Designing a minibinder against a Hymenobacter DUF349 protein

The target is a DUF349 domain-containing protein from Hymenobacter, or possibly one domain of it, with this sequence: MFREWINDRLDKADVVTKRELPRIKEEYETQSTRIDRGLDSLTAAGKREYAGLKNRYESWEARQERLEKQASQPETAQQTQTRMLGENVNLTTARASEMTDLYGRFIDYVRTNRKNWAPEDWAQASVVLTRLNQRYEKVRDLIDVDDRLRIRSWQAEFRTLEQAKKTKEAVSEK

Its site is a helical surface rich in charged side chains, with a few hydrophobic ones among them. The starting binder is a helical minibinder of 81 residues: GLEEALEKSAVKAKKYIKQKNKDGIWKEILPLYTMYVALKKKMKRNGGNDEDEKELNRRIESALKRLEAALDKVEEEERAQ

In silico complex, binder last:
Amino acid sequence: MFREWINDRLDKADVVTKRELPRIKEEYETQSTRIDRGLDSLTAAGKREYAGLKNRYESWEARQERLEKQASQPETAQQTQTRMLGENVNLTTARASEMTDLYGRFIDYVRTNRKNWAPEDWAQASVVLTRLNQRYEKVRDLIDVDDRLRIRSWQAEFRTLEQAKKTKEAVSEK
Amino acid sequence: GLEEALEKSAVKAKKYIKQKNKDGIWKEILPLYTMYVALKKKMKRNGGNDEDEKELNRRIESALKRLEAALDKVEEEERAQ
């Protein structure tokens, strides 16, 4: 089953070798193509699960390629920020009018990638959020209530997701 | 209603400041956001005017600023610790 294949490959937490990654990609394409041909026979819940599994795999694949590259060319803090925000931005000078979009990009990146994250990924994201928050605090009085509330709700979302991950890790350690 | 929910939020904020309960303050954000979104949608469906929207925004902004001040105060006390 595709679910079992995903779990077996992605739950091991190990960085796969350069030789293994192409094989895993081929297996994924074979499995996803087969399921895509029968997609109309899935329930709505089955379609949602399948879409979630595809997202988890594609996020995992992107992370594996990044980690392989980082072994020879480590990311700077600014490069990490650019990856998570989708744009190279100087947060110390970002305008109040840009803040909602930047936070929105950040939380979308978290939502898409977090299921495959190790503690190091969460630490990187926490640094990026801290930088966003530092700028937000300086410009927050210039941001209207709709956007301020949205930004605060996304900050709360990240805090909740990070705490839930820590609790899950603590329970699984015996 | 709105008035009752905002009053409950204010009471909780005062309680959480005394308790130095930062997590409690953060947990008040999502209900406030959810209520704001729901009321804006209801106003759109019912053809609410600009004055009603401005009043909603003012009340929600006041509640948000109260929660932000509570966060600031608890975080300031943590640094002074």
């Amino acid at each position: 089953m595709f679910r079992e294949w995903i779990n077996d490959r992605l739950d091991k937490a190990d960085v796969v070798t350069k030789r293994e990654l192409p094989r895993i990609k081929e297996e994924y394409e074979t499995q996803s193509t087969r399921i895509d041909r029968g997609l109309d026979s899935l329930t709505a819940a089955g379609k949602r699960e399948y879409a979630g599994l595809k997202n988890r795999y594609e996020s995992w694949e992107a992370r594996q390629e990044r980690l392989e590259k980082q072994a020879s060319q480590p990311e700077t803090a600014q490069q990490t920020q650019t990856r998570m925000l989708g744009e190279n931005v100087n947060l110390t000078t970002a305008r109040a009018s840009e803040m909602t979009d930047l936070y929105g990009r950040f939380i979308d990146y978290v939502r898409t990638n977090r299921k495959n994250w190790a503690p190091e990924d969460w630490a990187q994201a926490s640094v990026v959020l801290t930088r966003l928050n530092q700028r937000y605090e300086k410009v927050r009085d210039l941001i209207d209530v709709d956007d301020r509330l949205r930004i605060r709700s996304w900050q709360a979302e990240f805090r909740t997701l990070e705490q839930a991950k820590k609790t899950k890790e603590a329970v699984s350690e015996k | 209603g709105l008035e009752e929910a905002l009053e409950k939020s204010a009471v909780k904020a005062k309680k959480y400041i005394k308790q130095k309960n930062k997590d409690g303050i953060w947990k008040e954000i999502l209900p406030l956001y959810t209520m704001y979104v729901a009321l804006k949608k209801k106003m759109k469906r019912n053809g609410g005017n600009d004055e009603d929207e401005k009043e909603l925004n003012r009340r929600i902004e006041s509640a948000l600023k109260r929660l932000e001040a509570a966060l600031d105060k608890v975080e300031e006390e943590e640094r002074a610790q």

The site runs from Y136 to Q163, so residues in that range are the target's, and all lower numbers here are the binder's. All structures and binding outcomes are computer predictions, not measurements. Each variant is made from, and compared with, the best design so far, called the working design.

1. I60, on binder helix 3, rests against the target's V145 and L149. What does I60N do? Predicted binding is greatly reduced, and the substitution is dropped. No reliable bound arrangement emerges, probably because a polar amide is a poor partner for two hydrophobic side chains.

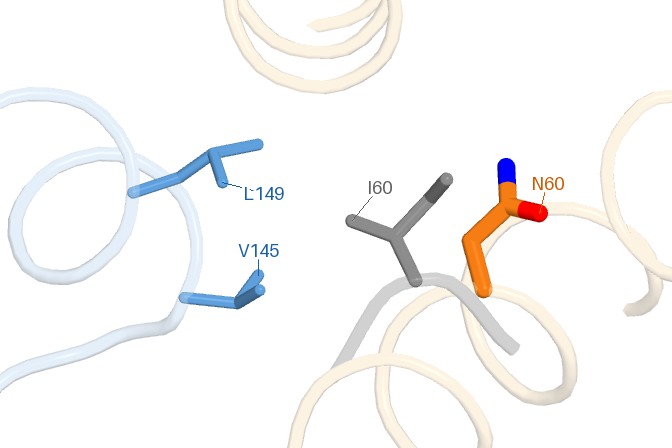
I60N is overlaid on the earlier pose near V145 and L149, with the old side chain gray, the new one orange and target residues blue. Throughout, dashed lines are the polar contacts of just the one model drawn; some don't hold up in repeat predictions, and the text doesn't count them.

2. D23, on binder helix 2, forms a salt bridge with R159. How does D23Y fare? Predicted binding is improved, and this becomes the working design. Y23 lies against Q163, the backbones of I29 and L30 gain hydrogen bonds to S153, and K22 no longer sits near the like charge of R159. The ring's packing and these adjustments appear to outweigh the lost salt bridge.

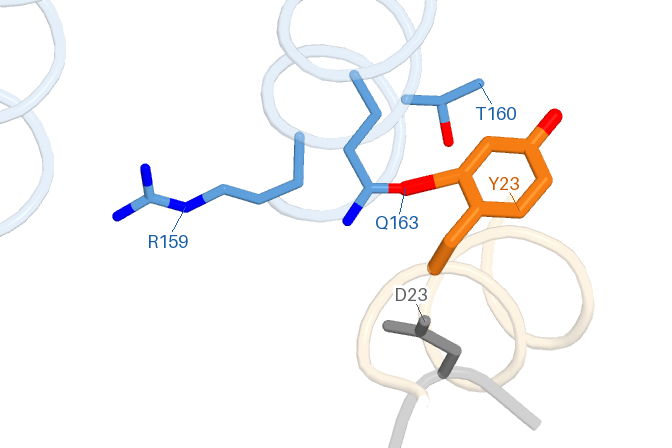
D23Y is shown with target residues R159, T160 and Q163.

3. N57 and E61 both touch V145, and E61 also pairs with R148. What follows from N57Y+E61I? Predicted binding is much weaker, so neither is kept. Y57 finds no lasting partner, and I61 only grazes L149. Elsewhere, Y36 and K40 gain polar links to D146, while I29 leaves R152. Losing the V145 and R148 contacts may contribute, but the two substitutions' effects cannot be separated.

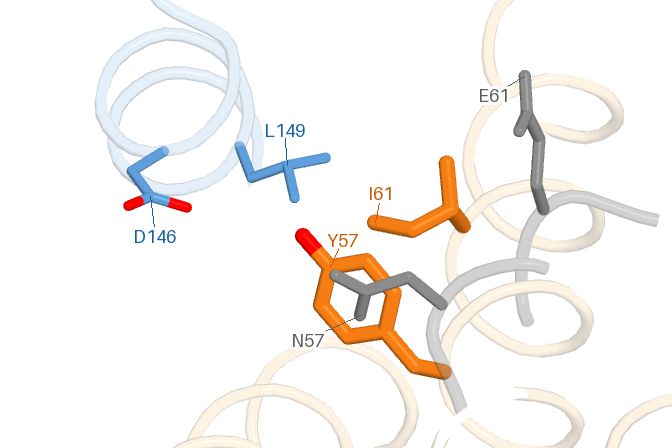
N57Y+E61I appears with target D146 and L149, the old binder overlaid on the new pose.

4. L32 only brushes L149 and S153, and A69 is just within reach of R140. What is the effect of L32Y+A69S? The pair is predicted to diminish binding sharply and is discarded. The binder cannot be placed with confidence. Tyrosine may be too bulky here, or serine may weaken helix 3, but such faint original contacts explain little.

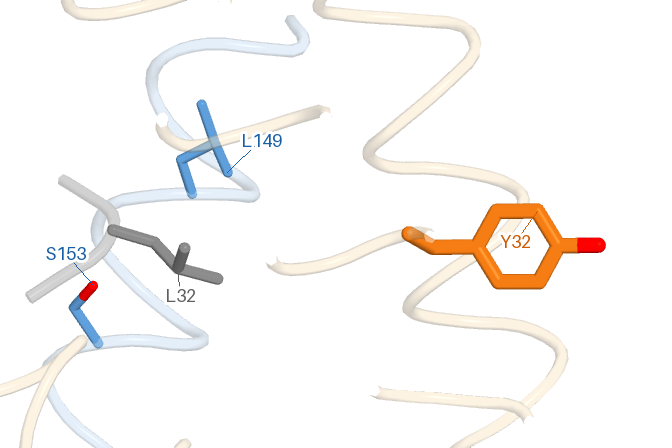
L32Y is overlaid on the earlier pose beside target L149 and S153.

5. E68 hydrogen-bonds to Y136 and forms salt bridges with R140, R148 and R152, while L71 leans on R152. What happens with E68L+L71I? Predicted binding falls steeply, and the working design stands. No dependable complex is modelled. Removing a carboxylate from a cluster of arginines is the likeliest cause, although isoleucine's different branching could also matter.

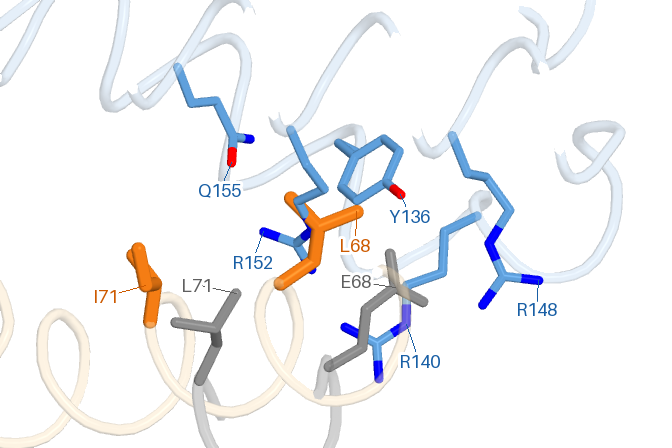
E68L+L71I is overlaid on the earlier pose among target Y136, R140, R148, R152 and Q155.

6. L6, on binder helix 1, has slight contact with L149, and Y23 sits against Q163. How does L6I+Y23W compare? Its predicted binding is far weaker, and it is set aside. The variant has no well-defined position on the target. The larger indole may not fit where tyrosine does, or I6 may disturb the binder's own packing.

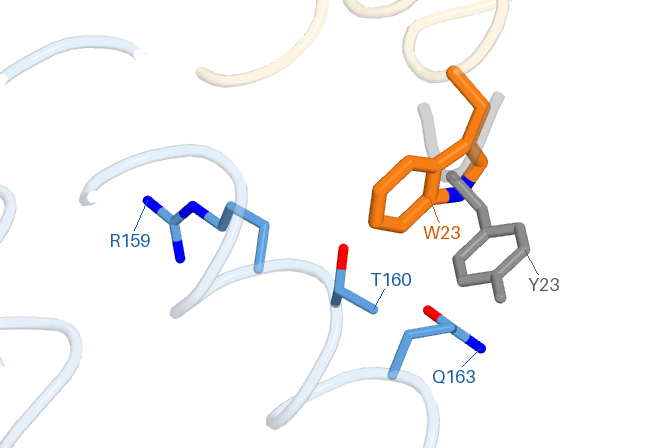
Y23W is shown with target R159, T160 and Q163.

7. W26 lies against A156 and R159, and N57 touches V145. What does W26F+N57F bring? It is predicted to boost binding, and both substitutions join the working design. F26 keeps tryptophan's partners and adds Q155, while F57 has no stable target contact. Helix 2 loses its backbone hydrogen bonds to S153, and I29 and Y33 now pack against that serine. The smaller ring may seat the helix better, but an indirect contribution from F57 is also possible.

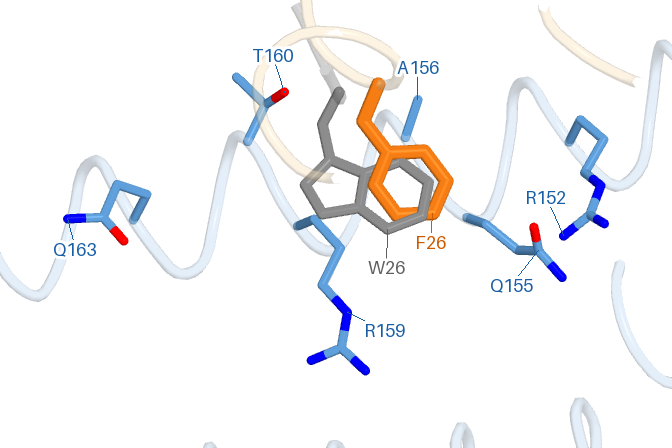
W26F is shown among target residues including Q155, A156 and R159.

8. E76 makes a salt bridge with R140. Does shortening it through E76D matter? Predicted binding is essentially unchanged, so E76 stays. D76 makes the same bridge, presumably because the flexible arginine can accommodate either length.

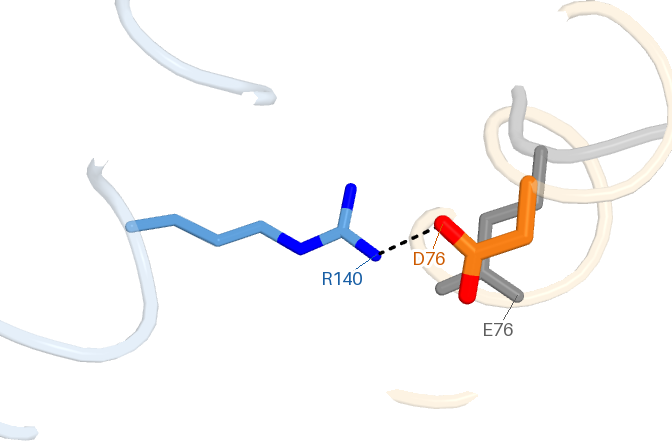
E76D appears beside target R140.

9. D72 rests against R140 and forms salt bridges with both R140 and R152. What comes of D72N? Predicted binding holds about level, and D72 is retained. N72 hydrogen-bonds to both arginines and still packs against R140, which suggests that a neutral polar group of similar size can stand in for the charge.

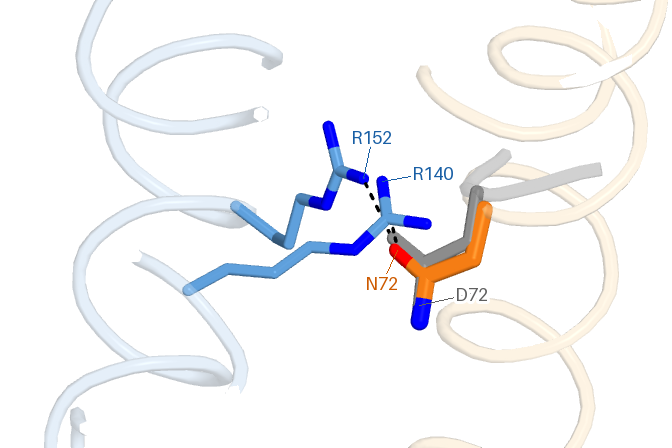
D72N appears with target R140 and R152.

10. D72 pairs with R140 and R152, while E75 pairs with R152 and touches the similarly charged E137. What does D72E+E75K do? Predicted binding is strongly reduced, and both are rejected. There is no trustworthy complex to inspect. Lysine might suit E137, but it would also bring positive charge toward R152, and the longer E72 may fit the arginines poorly. Either could be responsible.

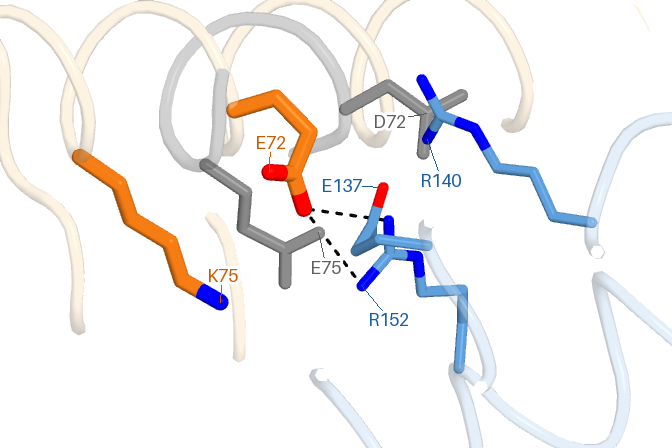
D72E+E75K is shown with target E137, R140 and R152.

11. K22 now has no persistent target contact, and D72 bridges R140 and R152. How does K22E+D72N fare? There is no appreciable change in predicted binding, and the working design stays. E22 remains unengaged, while N72 again exchanges salt bridges for hydrogen bonds that seem to serve about as well.

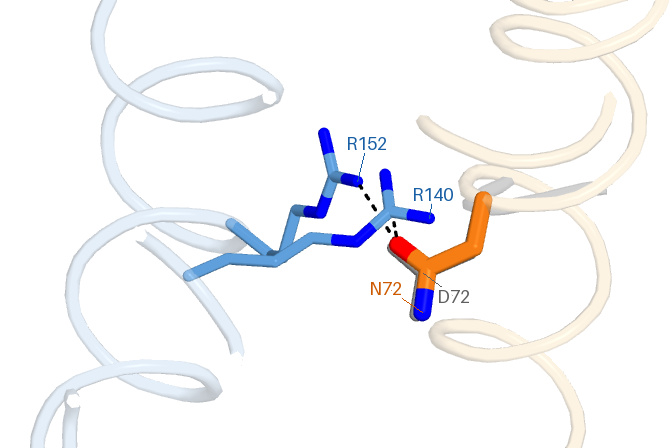
The D72N substitution of this variant is drawn with target R140 and R152.

12. With K22 lacking a target partner, what does K22E do alone? Predicted binding is about the same, and lysine is kept. Glutamate finds no partner either, which probably explains why a full charge reversal is tolerated.

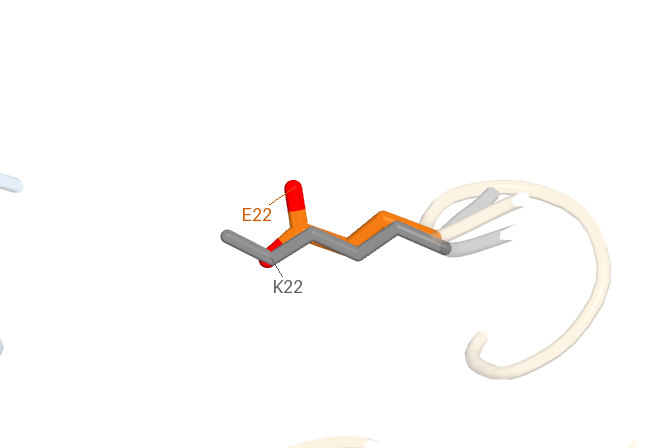
K22E is shown with no target residue near enough to draw.

13. Y36, on helix 2, hydrogen-bonds to D146. What is the result of Y36R? It is predicted to diminish binding severely and is not adopted. Arginine could in principle pair with aspartate, yet no convincing bound structure appears. The tyrosine ring may supply a shape and rigidity that a flexible, charged chain cannot.

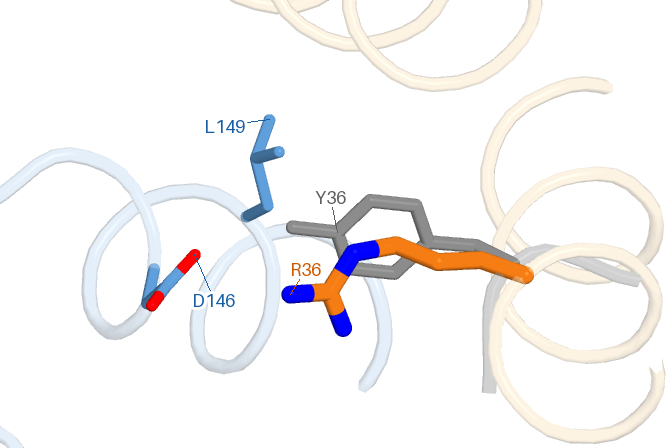
Y36R is overlaid on the earlier pose near target D146 and L149.

14. E7, on helix 1, makes no regular contact with the target. What about E7D? Predicted binding is effectively unchanged, and E7 remains. D7 also stays off the interface, so shortening the chain while keeping its charge likely alters little.

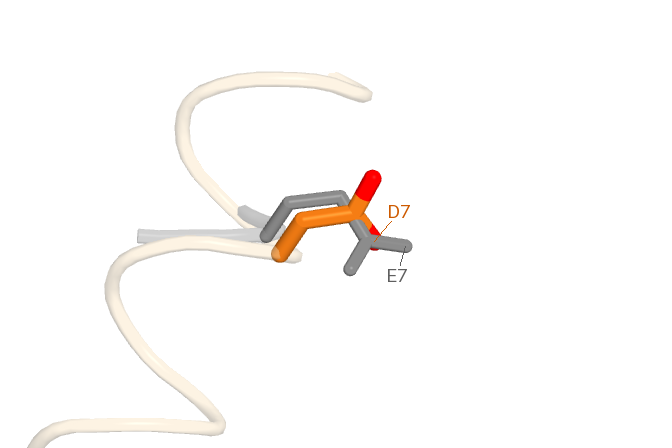
E7D is shown with no target residue in drawing range.

15. E61 now sits near the like charge of D146, and E76 pairs with R140. Where does E61R+E76Q lead? Predicted binding stays much as it is, so neither is carried forward. R61 gains a salt bridge with D146, while Q76 loses hold of R140. The gain and loss may cancel, or both may be minor.

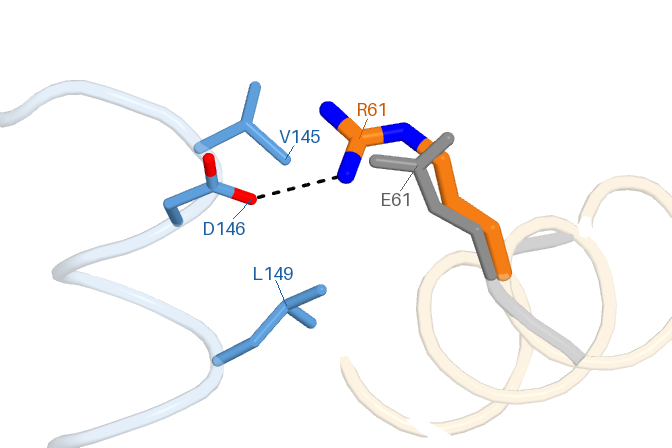
E61R appears with target V145, D146 and L149.

16. P31 lies within helix 2 and has no consistent target contact. What does P31A do? Predicted binding is reduced, so proline stays. A31 does not engage the target either, but a salt bridge between the binder's K40 and D146 disappears. Alanine usually suits a helix better, yet proline may shape this one in a way that positions its other side chains.

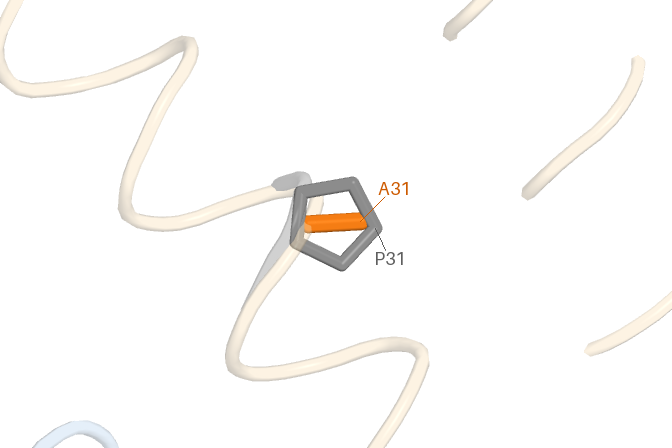
P31A is shown with no target residue close enough to include.

17. L30 nestles against A156, E157 and T160, and D72 pairs with R140 and R152. How does L30F+D72E turn out? Predicted binding is much weaker, and the pair is dropped. No credible binding arrangement is found. Phenylalanine may crowd the target helix, but D72E also features in variant 10, making the longer acid a shared suspect. Neither substitution is tested alone.

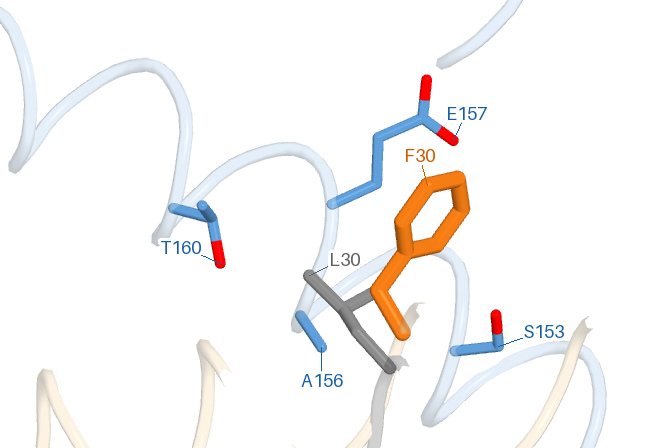
L30F appears with target S153, A156, E157 and T160.

The best design overall is variant 7, which carries D23Y+W26F+N57F and has stronger predicted binding than the start: GLEEALEKSAVKAKKYIKQKNKYGIFKEILPLYTMYVALKKKMKRNGGNDEDEKELFRRIESALKRLEAALDKVEEEERAQ

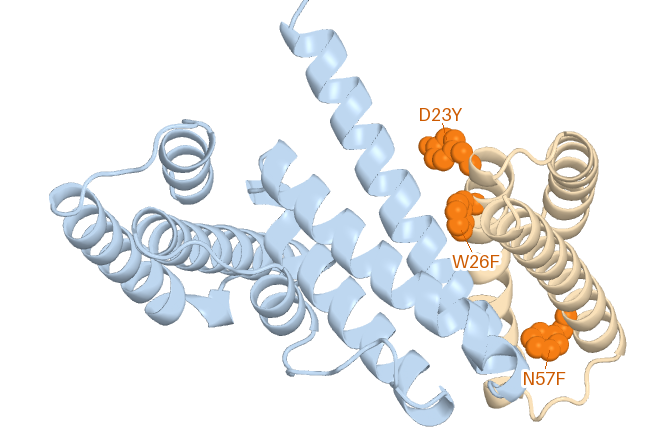
The final complex shows the target in pale blue and the binder in pale orange, with side chains that differ from the start as orange spheres.

The predictions favor a binder that meets this target with two chemically different helices. Helix 2 supplies aromatic and aliphatic packing: Y23 against Q163, F26 against Q155, A156 and R159, and I29, L30 and Y33 along the stretch from L149 to T160. Y36 and K40 add polar links to D146, and proline is preferred over alanine at 31.

Helix 3 sets L64 against L149 and presents the acids E68, D72, E75 and E76 to the target's R140, R148 and R152. Position 72 accepts aspartate or asparagine, and position 76 accepts either acid. Positions 7 and 22, without target partners, tolerate the substitutions tried.

The predictions argue against asparagine in place of hydrophobic I60 and against arginine in place of Y36. With less certainty, because these substitutions come in pairs, they also disfavor bulkier side chains at 23, 30 and 32, an aliphatic residue at 61 or 68, a longer acid at 72, and a positive charge at 75 facing the target's arginines.